Changes to a minibinder against a DUF4031 domain-containing protein

The target was a DUF4031 domain-containing protein from Alphaproteobacteria.

Target sequence: MAVYVDQPLFPFGRMVMCHMWADSLDELHAMADRLGLKRAWFQCPPKASWEHYDVSKGVRAKALAFGAIETDRYGAVYFVAQREGRTEVVERIDRVRQQAAEDALAEQLSQVEASP

Starting binder sequence: MTEEEEIEELEDLIEIHEELMSEEDKKALAAFRKKNSKKGKLEALRVSFRFVQAIFGPNASLFQ

Predicted starting complex, target first:
């Protein structure tokens, strides 16, 4: 079971919001029920292009405490790209993520070599 | 992370999200970026990516 949240970046009134989605609708709705979200707040086609909830920073924190997985800023677009078969976009994100991981490792190794 | 590295990261984020946008959403993003063009480059990218996050999928209703 995996439920995901991304970064709390977009404002909604006095709150800052993020997206919450999951590998399956059963997993998504189970988390939403646990968080006390109303089913009417669920975003899905045709009114939305993908299946998710918009959640506040406070709700996001509760989701993480209940086992949701934090994603980088590519999480939502990666999910949508995979679902839509946009292989070139998926591969580009894979490369950017891989480059970031390689840069972090190189930085780590630089720190180790500098330490007595 | 350096300012230059953050700029490159934000440019990649915005470009990748644009690949999945409708032409309408691309126009909205372009208009938003033009409105914010007087900001420093990094700040303009930061606010633009927040806008991208808000309109990605049908979150545009949050800004009506």
């Amino acid at each position: 079971m995996a439920v995901y949240v991304d970064q709390p970046l977009f404002p909604f009134g006095r709150m800052v919001m993020c997206h919450m989605w999951a590998d399956s609708l059963d997993e998504l709705h189970a988390m939403a029920d646990r968080l006390g979200l109303k089913r009417a707040w669920f975003q899905c086609p045709p009114k939305a292009s993908w299946e998710h909830y918009d959640v506040s920073k406070g709700v996001r924190a509760k989701a993480l405490a209940f086992g949701a997985i934090e994603t980088d800023r590519y999480g939502a677009v990666y999910f949508v790209a995979q679902r839509e078969g946009r292989t070139e976009v998926v591969e580009r994100i894979d490369r950017v993520r891989q480059q970031a991981a390689e840069d972090a490792l190189a930085e780590q190794l630089s720190q180790v070599e500098a330490s007595p | 992370m350096t300012e230059e590295e953050e700029i490159e990261e934000l440019e990649d984020l915005i470009e990748i999200h644009e690949e999945l946008m409708s032409e309408e959403d691309k126009k909205a993003l372009a208009a938003f970026r033009k409105k914010n063009s007087k900001k420093g480059k990094l700040e303009a990218l930061r606010v633009s990516f927040r806008f991208v996050q808000a309109i990605f999928g049908p979150n545009a209703s949050l800004f009506q």

Every structure and every verdict on binding here came from prediction, and none was measured.

Predicted binding with the binder change I16F worsened sharply. In the parent, I16 sat in helix 1 and packed against target Y74, V77, R92 and I93. The mutant could not be placed on the target with confidence, so its contacts were unknown. Phenylalanine is also hydrophobic, which suggested that the trouble lay in the size and flat shape of its ring.

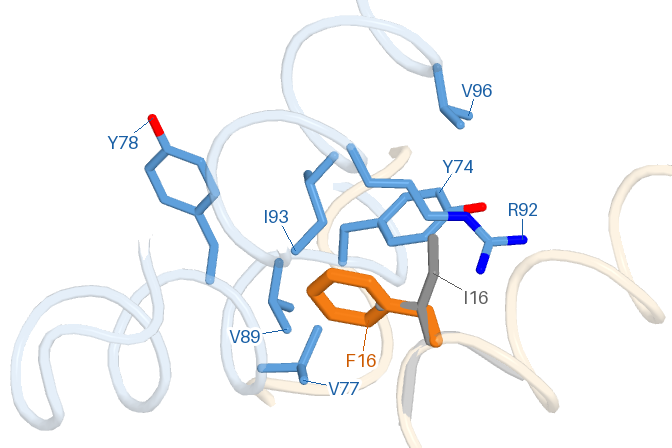
I16F laid onto the parent's pose near target Y74, V77, R92 and I93, with the old side chain gray, the new one orange and target residues blue. These views use one predicted model apiece and draw its polar contacts as dashes; the text follows the consensus of the predictions, so the two can differ.

In terms of modelled binding, I16Y was a large step backward from the parent. Again, no reliable pose emerged. The space that isoleucine filled between target Y74, V77, R92 and I93 probably could not accommodate an aromatic ring, with or without a hydroxyl.

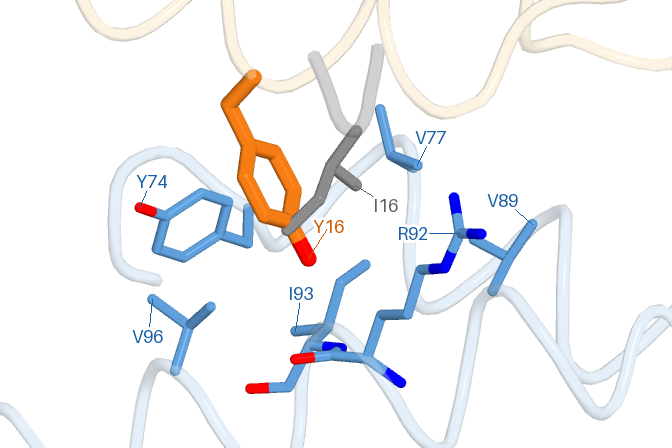
I16Y among target Y74, V77, R92 and I93.

The computed annotation for E15R was affinity-reducing. Binder E15, in helix 1, had rested against target R92 and formed a salt bridge with it. The new arginine found no lasting partner, and binder Q53 also lost its packing against target L9. Reversing the charge next to a target arginine plausibly turned an attraction into a repulsion.

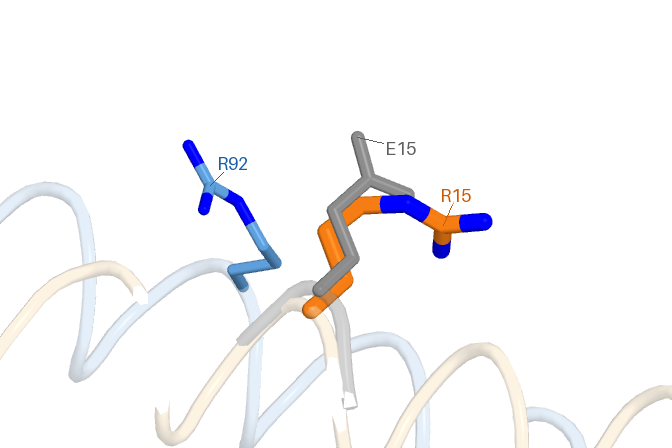
E15R beside target R92.

For predicted binding to the target, L13D was harmful. Binder L13, in helix 1, had packed against target R73 and Y74. Aspartate stayed against both, adding a salt bridge to R73 and a hydrogen bond to Y74, while binder F49 came away from target L9. The new polar bonds apparently did not repay the cost of taking a carboxylate out of water and putting it where leucine had been.

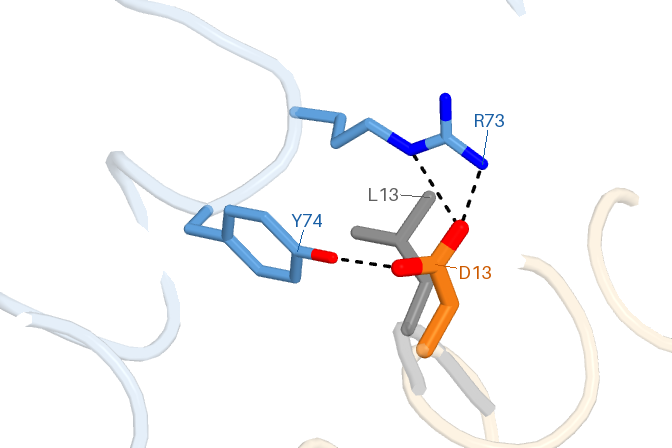
L13D with target R73 and Y74.

The G57S mutant showed essentially unchanged binding in the prediction. Binder G57, in helix 3, had only grazed target S49 and W50, whereas serine hydrogen-bonded to target H52 and D54. There seemed to be room for a small polar side chain, but its bonds brought no net gain, and glycine was kept.

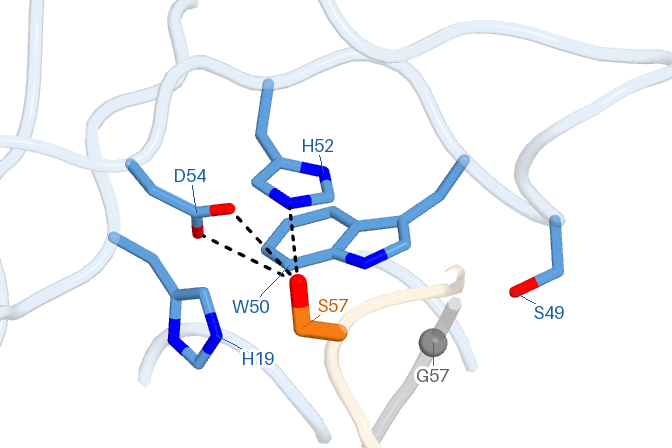
G57S near target S49, W50, H52 and D54.

The N59H mutant was set against the parent, and its predicted binding was found to be superior. Binder N59, in helix 4, had made no steady contact with the target. Histidine just reached K47 and A48 in a target loop, a touch too light to explain the gain. N59H was carried forward in the new parent.

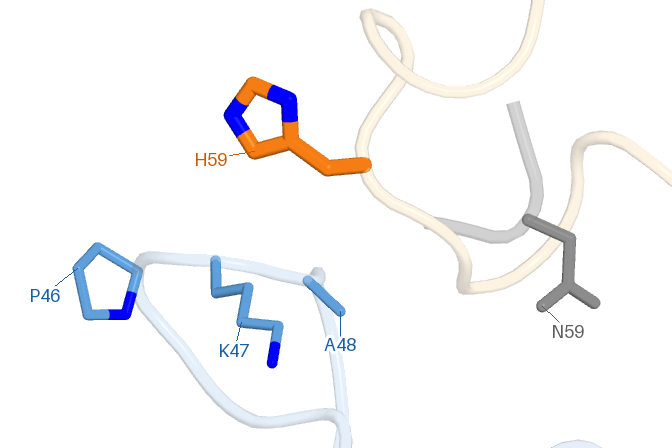
N59H near target P46, K47 and A48, with the old binder laid onto the new pose.

Modelled binding with F56Q worsened greatly. Binder F56, in helix 3, had lain against target W50, A76, V77 and V80, with a backbone hydrogen bond to target H19. The mutant instead made backbone hydrogen bonds to target S49 and W50, and the hydrophobic packing was gone. Elsewhere, binder R50 settled against target P11 and binder F49 left target R73. A flexible amide was probably a poor substitute for a ring on this nonpolar patch.

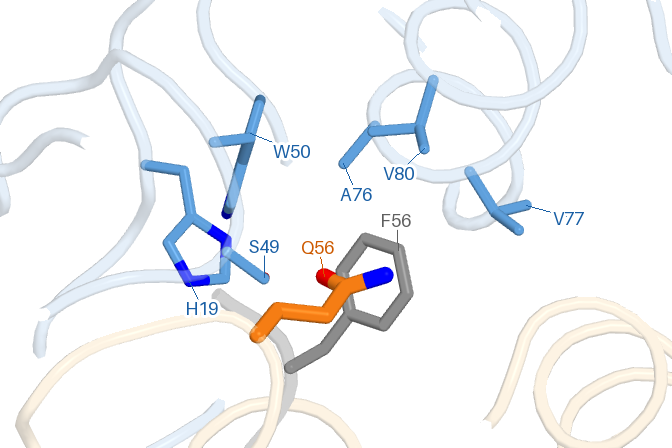
F56Q with target H19, S49, W50, A76, V77 and V80.

In terms of predicted binding, R50A was neither a gain nor a loss relative to the parent. Binder R50, in helix 3, had only brushed target L9 and F10, and alanine did much the same while also skimming target P11. The long charged side chain appeared to contribute little. The change was not retained.

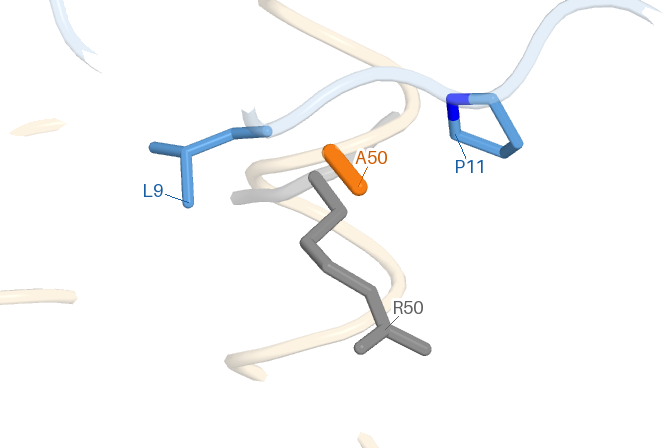
R50A beside target L9 and P11.

The prediction marked L20E as affinity-reducing. Binder L20, in helix 1, had packed against target V77, V80, A81 and R86. Glutamate gained a salt bridge to R86, but lost V80 and brought its negative charge close to target E84. That repulsion, together with poorer cover for a hydrophobic surface, likely outweighed the salt bridge.

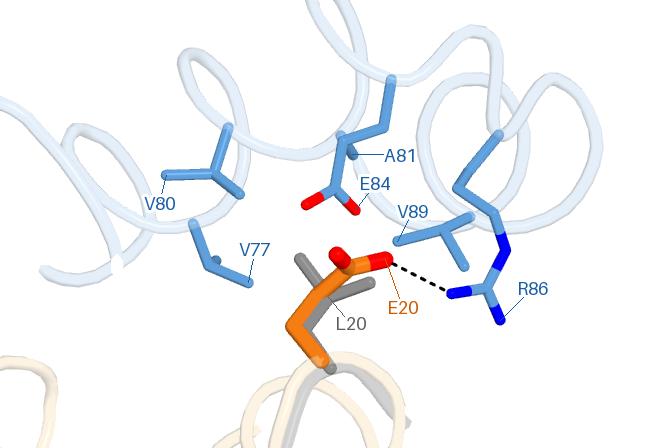
L20E among target V77, V80, A81, E84 and R86.

For modelled binding, I16Y was very harmful when repeated on the parent carrying N59H. Isoleucine had still been nestled among target Y74, V77, R92 and I93, and tyrosine again left the binder without a trustworthy pose. The histidine in helix 4 evidently could not compensate for this change in helix 1.

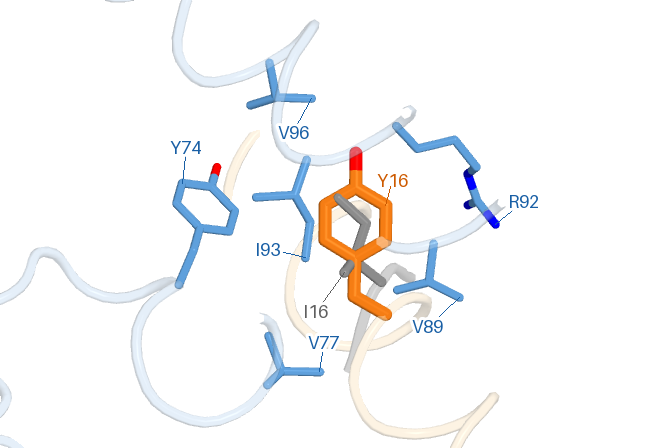
I16Y with target Y74, V77, V89, R92, I93 and V96.

The L13G mutant showed greatly reduced binding in the prediction. Glycine removed the side chain that had lain against target R73 and Y74, and the complex could no longer be modelled with confidence. Its flexibility may also have loosened helix 1. Taken with L13D, this suggested that the position needed a side chain, preferably a hydrophobic one.

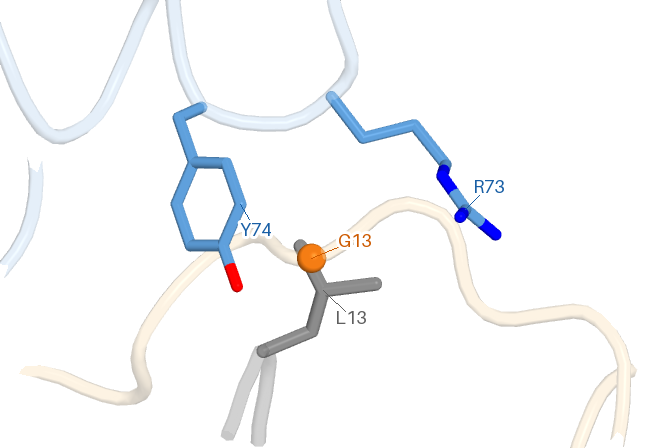
L13G laid onto the parent's pose beside target R73 and Y74.

Set against the parent, the D12R mutant proved superior in computed binding. Binder D12, in helix 1, had formed a salt bridge with target R92, which arginine gave up to pack against target V96. Binder E9 gained packing and a hydrogen bond with target Y74, and binder H59 gained a hydrogen bond to the backbone of target P46. Arginine's long aliphatic stem can cover nonpolar surface beyond the reach of aspartate, and this, with the adjustments elsewhere, may have been worth more than the salt bridge. The parent became D12R+N59H.

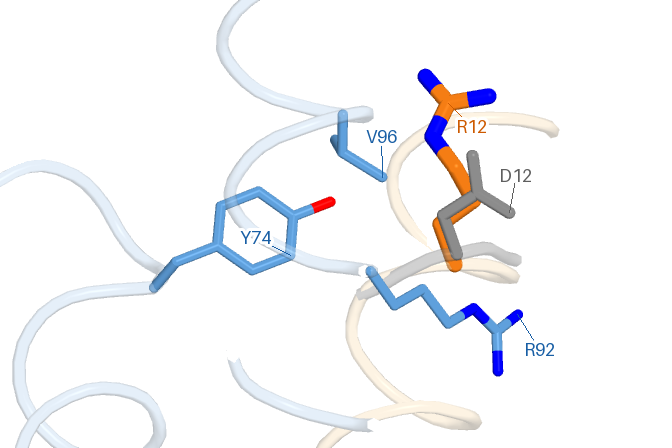
D12R near target Y74, R92 and V96.

Predicted binding with G57Y worsened severely. In this parent, binder G57 had hydrogen-bonded through its backbone to target S49. Tyrosine instead packed against target A76 and bonded to the backbone of target V77, and the binder shifted. Binder L20 moved from target V77 and V80 to V89, and binder F49 lost target L9. Binder E19 gained a salt bridge to target R92, and binder H59 met target F10. The ring seemed to fit only by displacing the binder from a better arrangement.

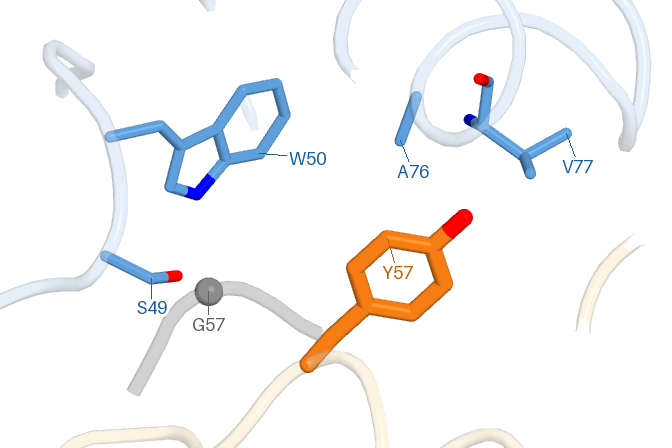
G57Y with target S49, W50, A76 and V77.

In terms of modelled binding, P58G was an improvement over the parent. Proline and glycine alike made only glancing contact with target K47 and A48 from the loop between binder helices 3 and 4, so the differences lay elsewhere. Binder F56 gained packing and a backbone-to-backbone hydrogen bond with target S49, and binder H59 bonded to target D54. Binder E19, F49 and Q53 lost their packing against target V89, L9 and F10, respectively. Freeing the backbone from proline's ring may have let the neighboring residues settle more favorably. The parent became D12R+P58G+N59H.

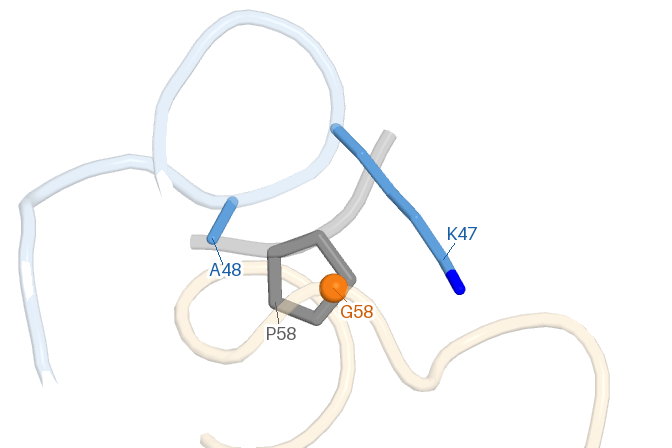
P58G beside target K47 and A48.

The computed annotation for G58I was affinity-reducing. Isoleucine extended the faint contact with target K47 and A48 to Q43, H52 and D54, without packing firmly against any of them. The recently gained links from binder F56 to target S49 and from binder H59 to target D54 disappeared. New contacts of binder E19, Q53 and F56 with target V89, H19 and W50, respectively, did not make up the difference. Like proline, a beta-branched residue restricts the backbone, which fitted the idea that this loop benefited from glycine's freedom.

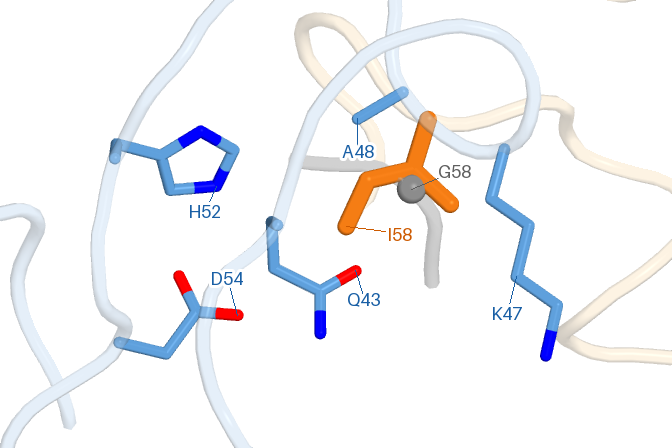
G58I near target Q43, K47, A48, H52 and D54.

For predicted binding, G57L was very harmful. Binder G57 had been in light contact with target H19, Q43, A48, W50 and H52, and leucine pressed against target H19, W50 and A76. Binder F56 lost its packing and backbone-to-backbone bond with target S49, although it made a different backbone hydrogen bond to that residue and gained target V80. Binder L20 traded V80 for target V89. With serine tolerated and both tyrosine and leucine costly, size looked like the limit at position 57.

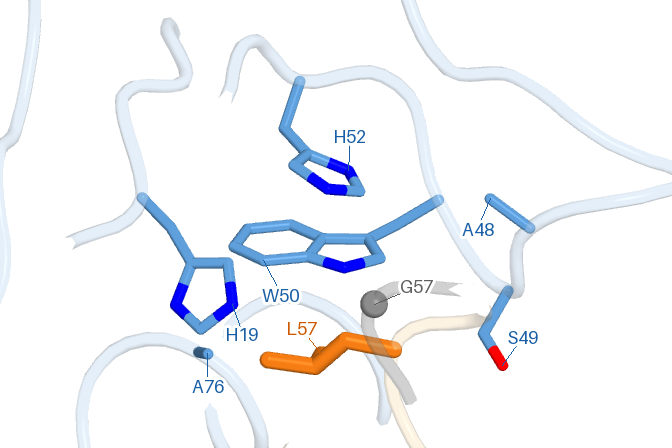
G57L among target H19, S49, W50 and A76.

The R50A mutant, made again on the current parent, showed about the same modelled binding. Arginine and alanine each did no more than graze target P11, which supported the earlier reading that this side chain was peripheral. R50 stayed in the parent.

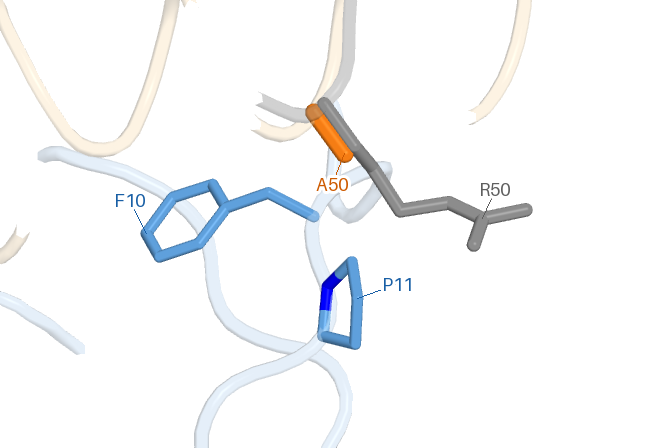
R50A beside target F10 and P11.

The E9Q mutant was compared with the parent, and its predicted binding was practically indistinguishable. Binder E9, in helix 1, had packed against target Y74 and hydrogen-bonded to it. Glutamine bonded to target R73 instead, and binder E15 lost its packing and salt bridge with target R92. A negative charge thus seemed dispensable at position 9, although the contacts did not explain why the loss at E15 went unpunished. The change was not kept.

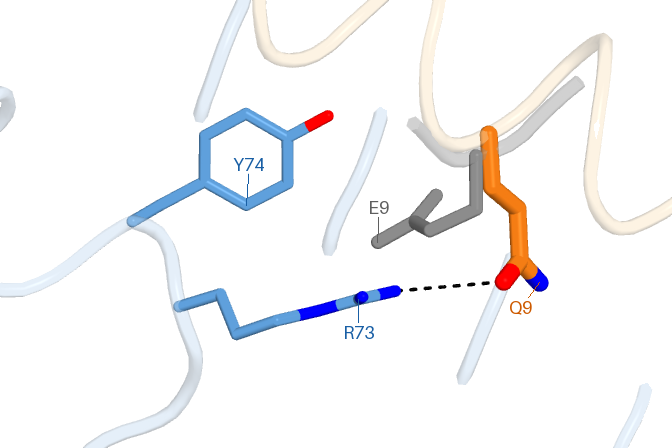
E9Q with target R73 and Y74.

Computed binding with F49Q worsened. Binder F49, in helix 3, had packed against target R73, which glutamine scarcely reached. Binder F56 gained packing against target V80, but that was not enough. An aromatic ring offers a broad face for an arginine side chain to lie against, and losing it was the likely cost.

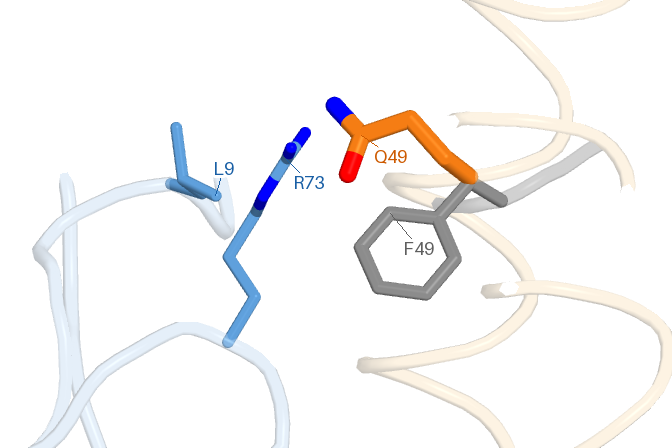
F49Q near target L9 and R73.

The best design overall was D12R+P58G+N59H. Its predicted binding was far better than that of the starting binder, and its interface was modelled with confidence.

Final binder sequence: MTEEEEIEELERLIEIHEELMSEEDKKALAAFRKKNSKKGKLEALRVSFRFVQAIFGGHASLFQ

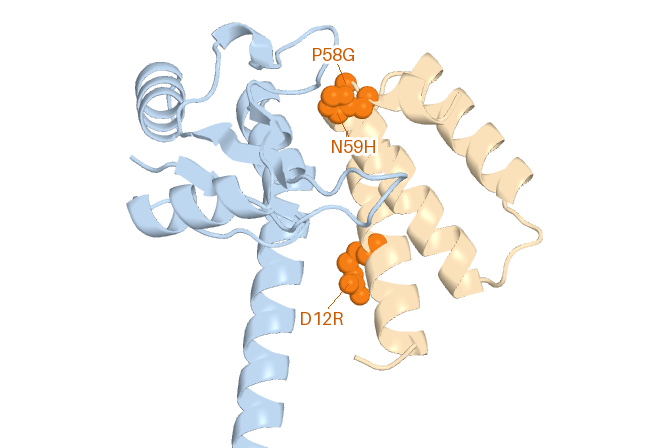
The final complex, with the target pale blue, the binder pale orange and the changes D12R, P58G and N59H as orange spheres.

Overall, the predictions favored a binder that laid an aliphatic face of helix 1 against the target: L13 on target R73 and Y74, I16 among target Y74, V77, R92 and I93, and L20 on target V77, V80, A81 and R86. Around that face they preferred arginine to aspartate at position 12, reaching target V96, and glutamate to arginine at position 15, beside target R92. Binder H17, E19 and Q53 also met target V77, R86 and L9, respectively, but were never varied. In helix 3, phenylalanine was favored over glutamine both at position 49, against target R73, and at 56, against target S49 and V77. The stretch that followed did best with glycine or serine at 57, glycine at 58 and histidine at 59, within bonding reach of target D54. Positions 9 and 50 were more forgiving, accepting glutamine and alanine, respectively.

The predictions argued against aromatic rings at binder position 16, acidic residues at 13 and 20, glycine at 13, bulk at 57 and backbone-restricting residues at 58. Where a polar side chain replaced a well-packed hydrophobic one, new salt bridges or hydrogen bonds did not restore the predicted binding.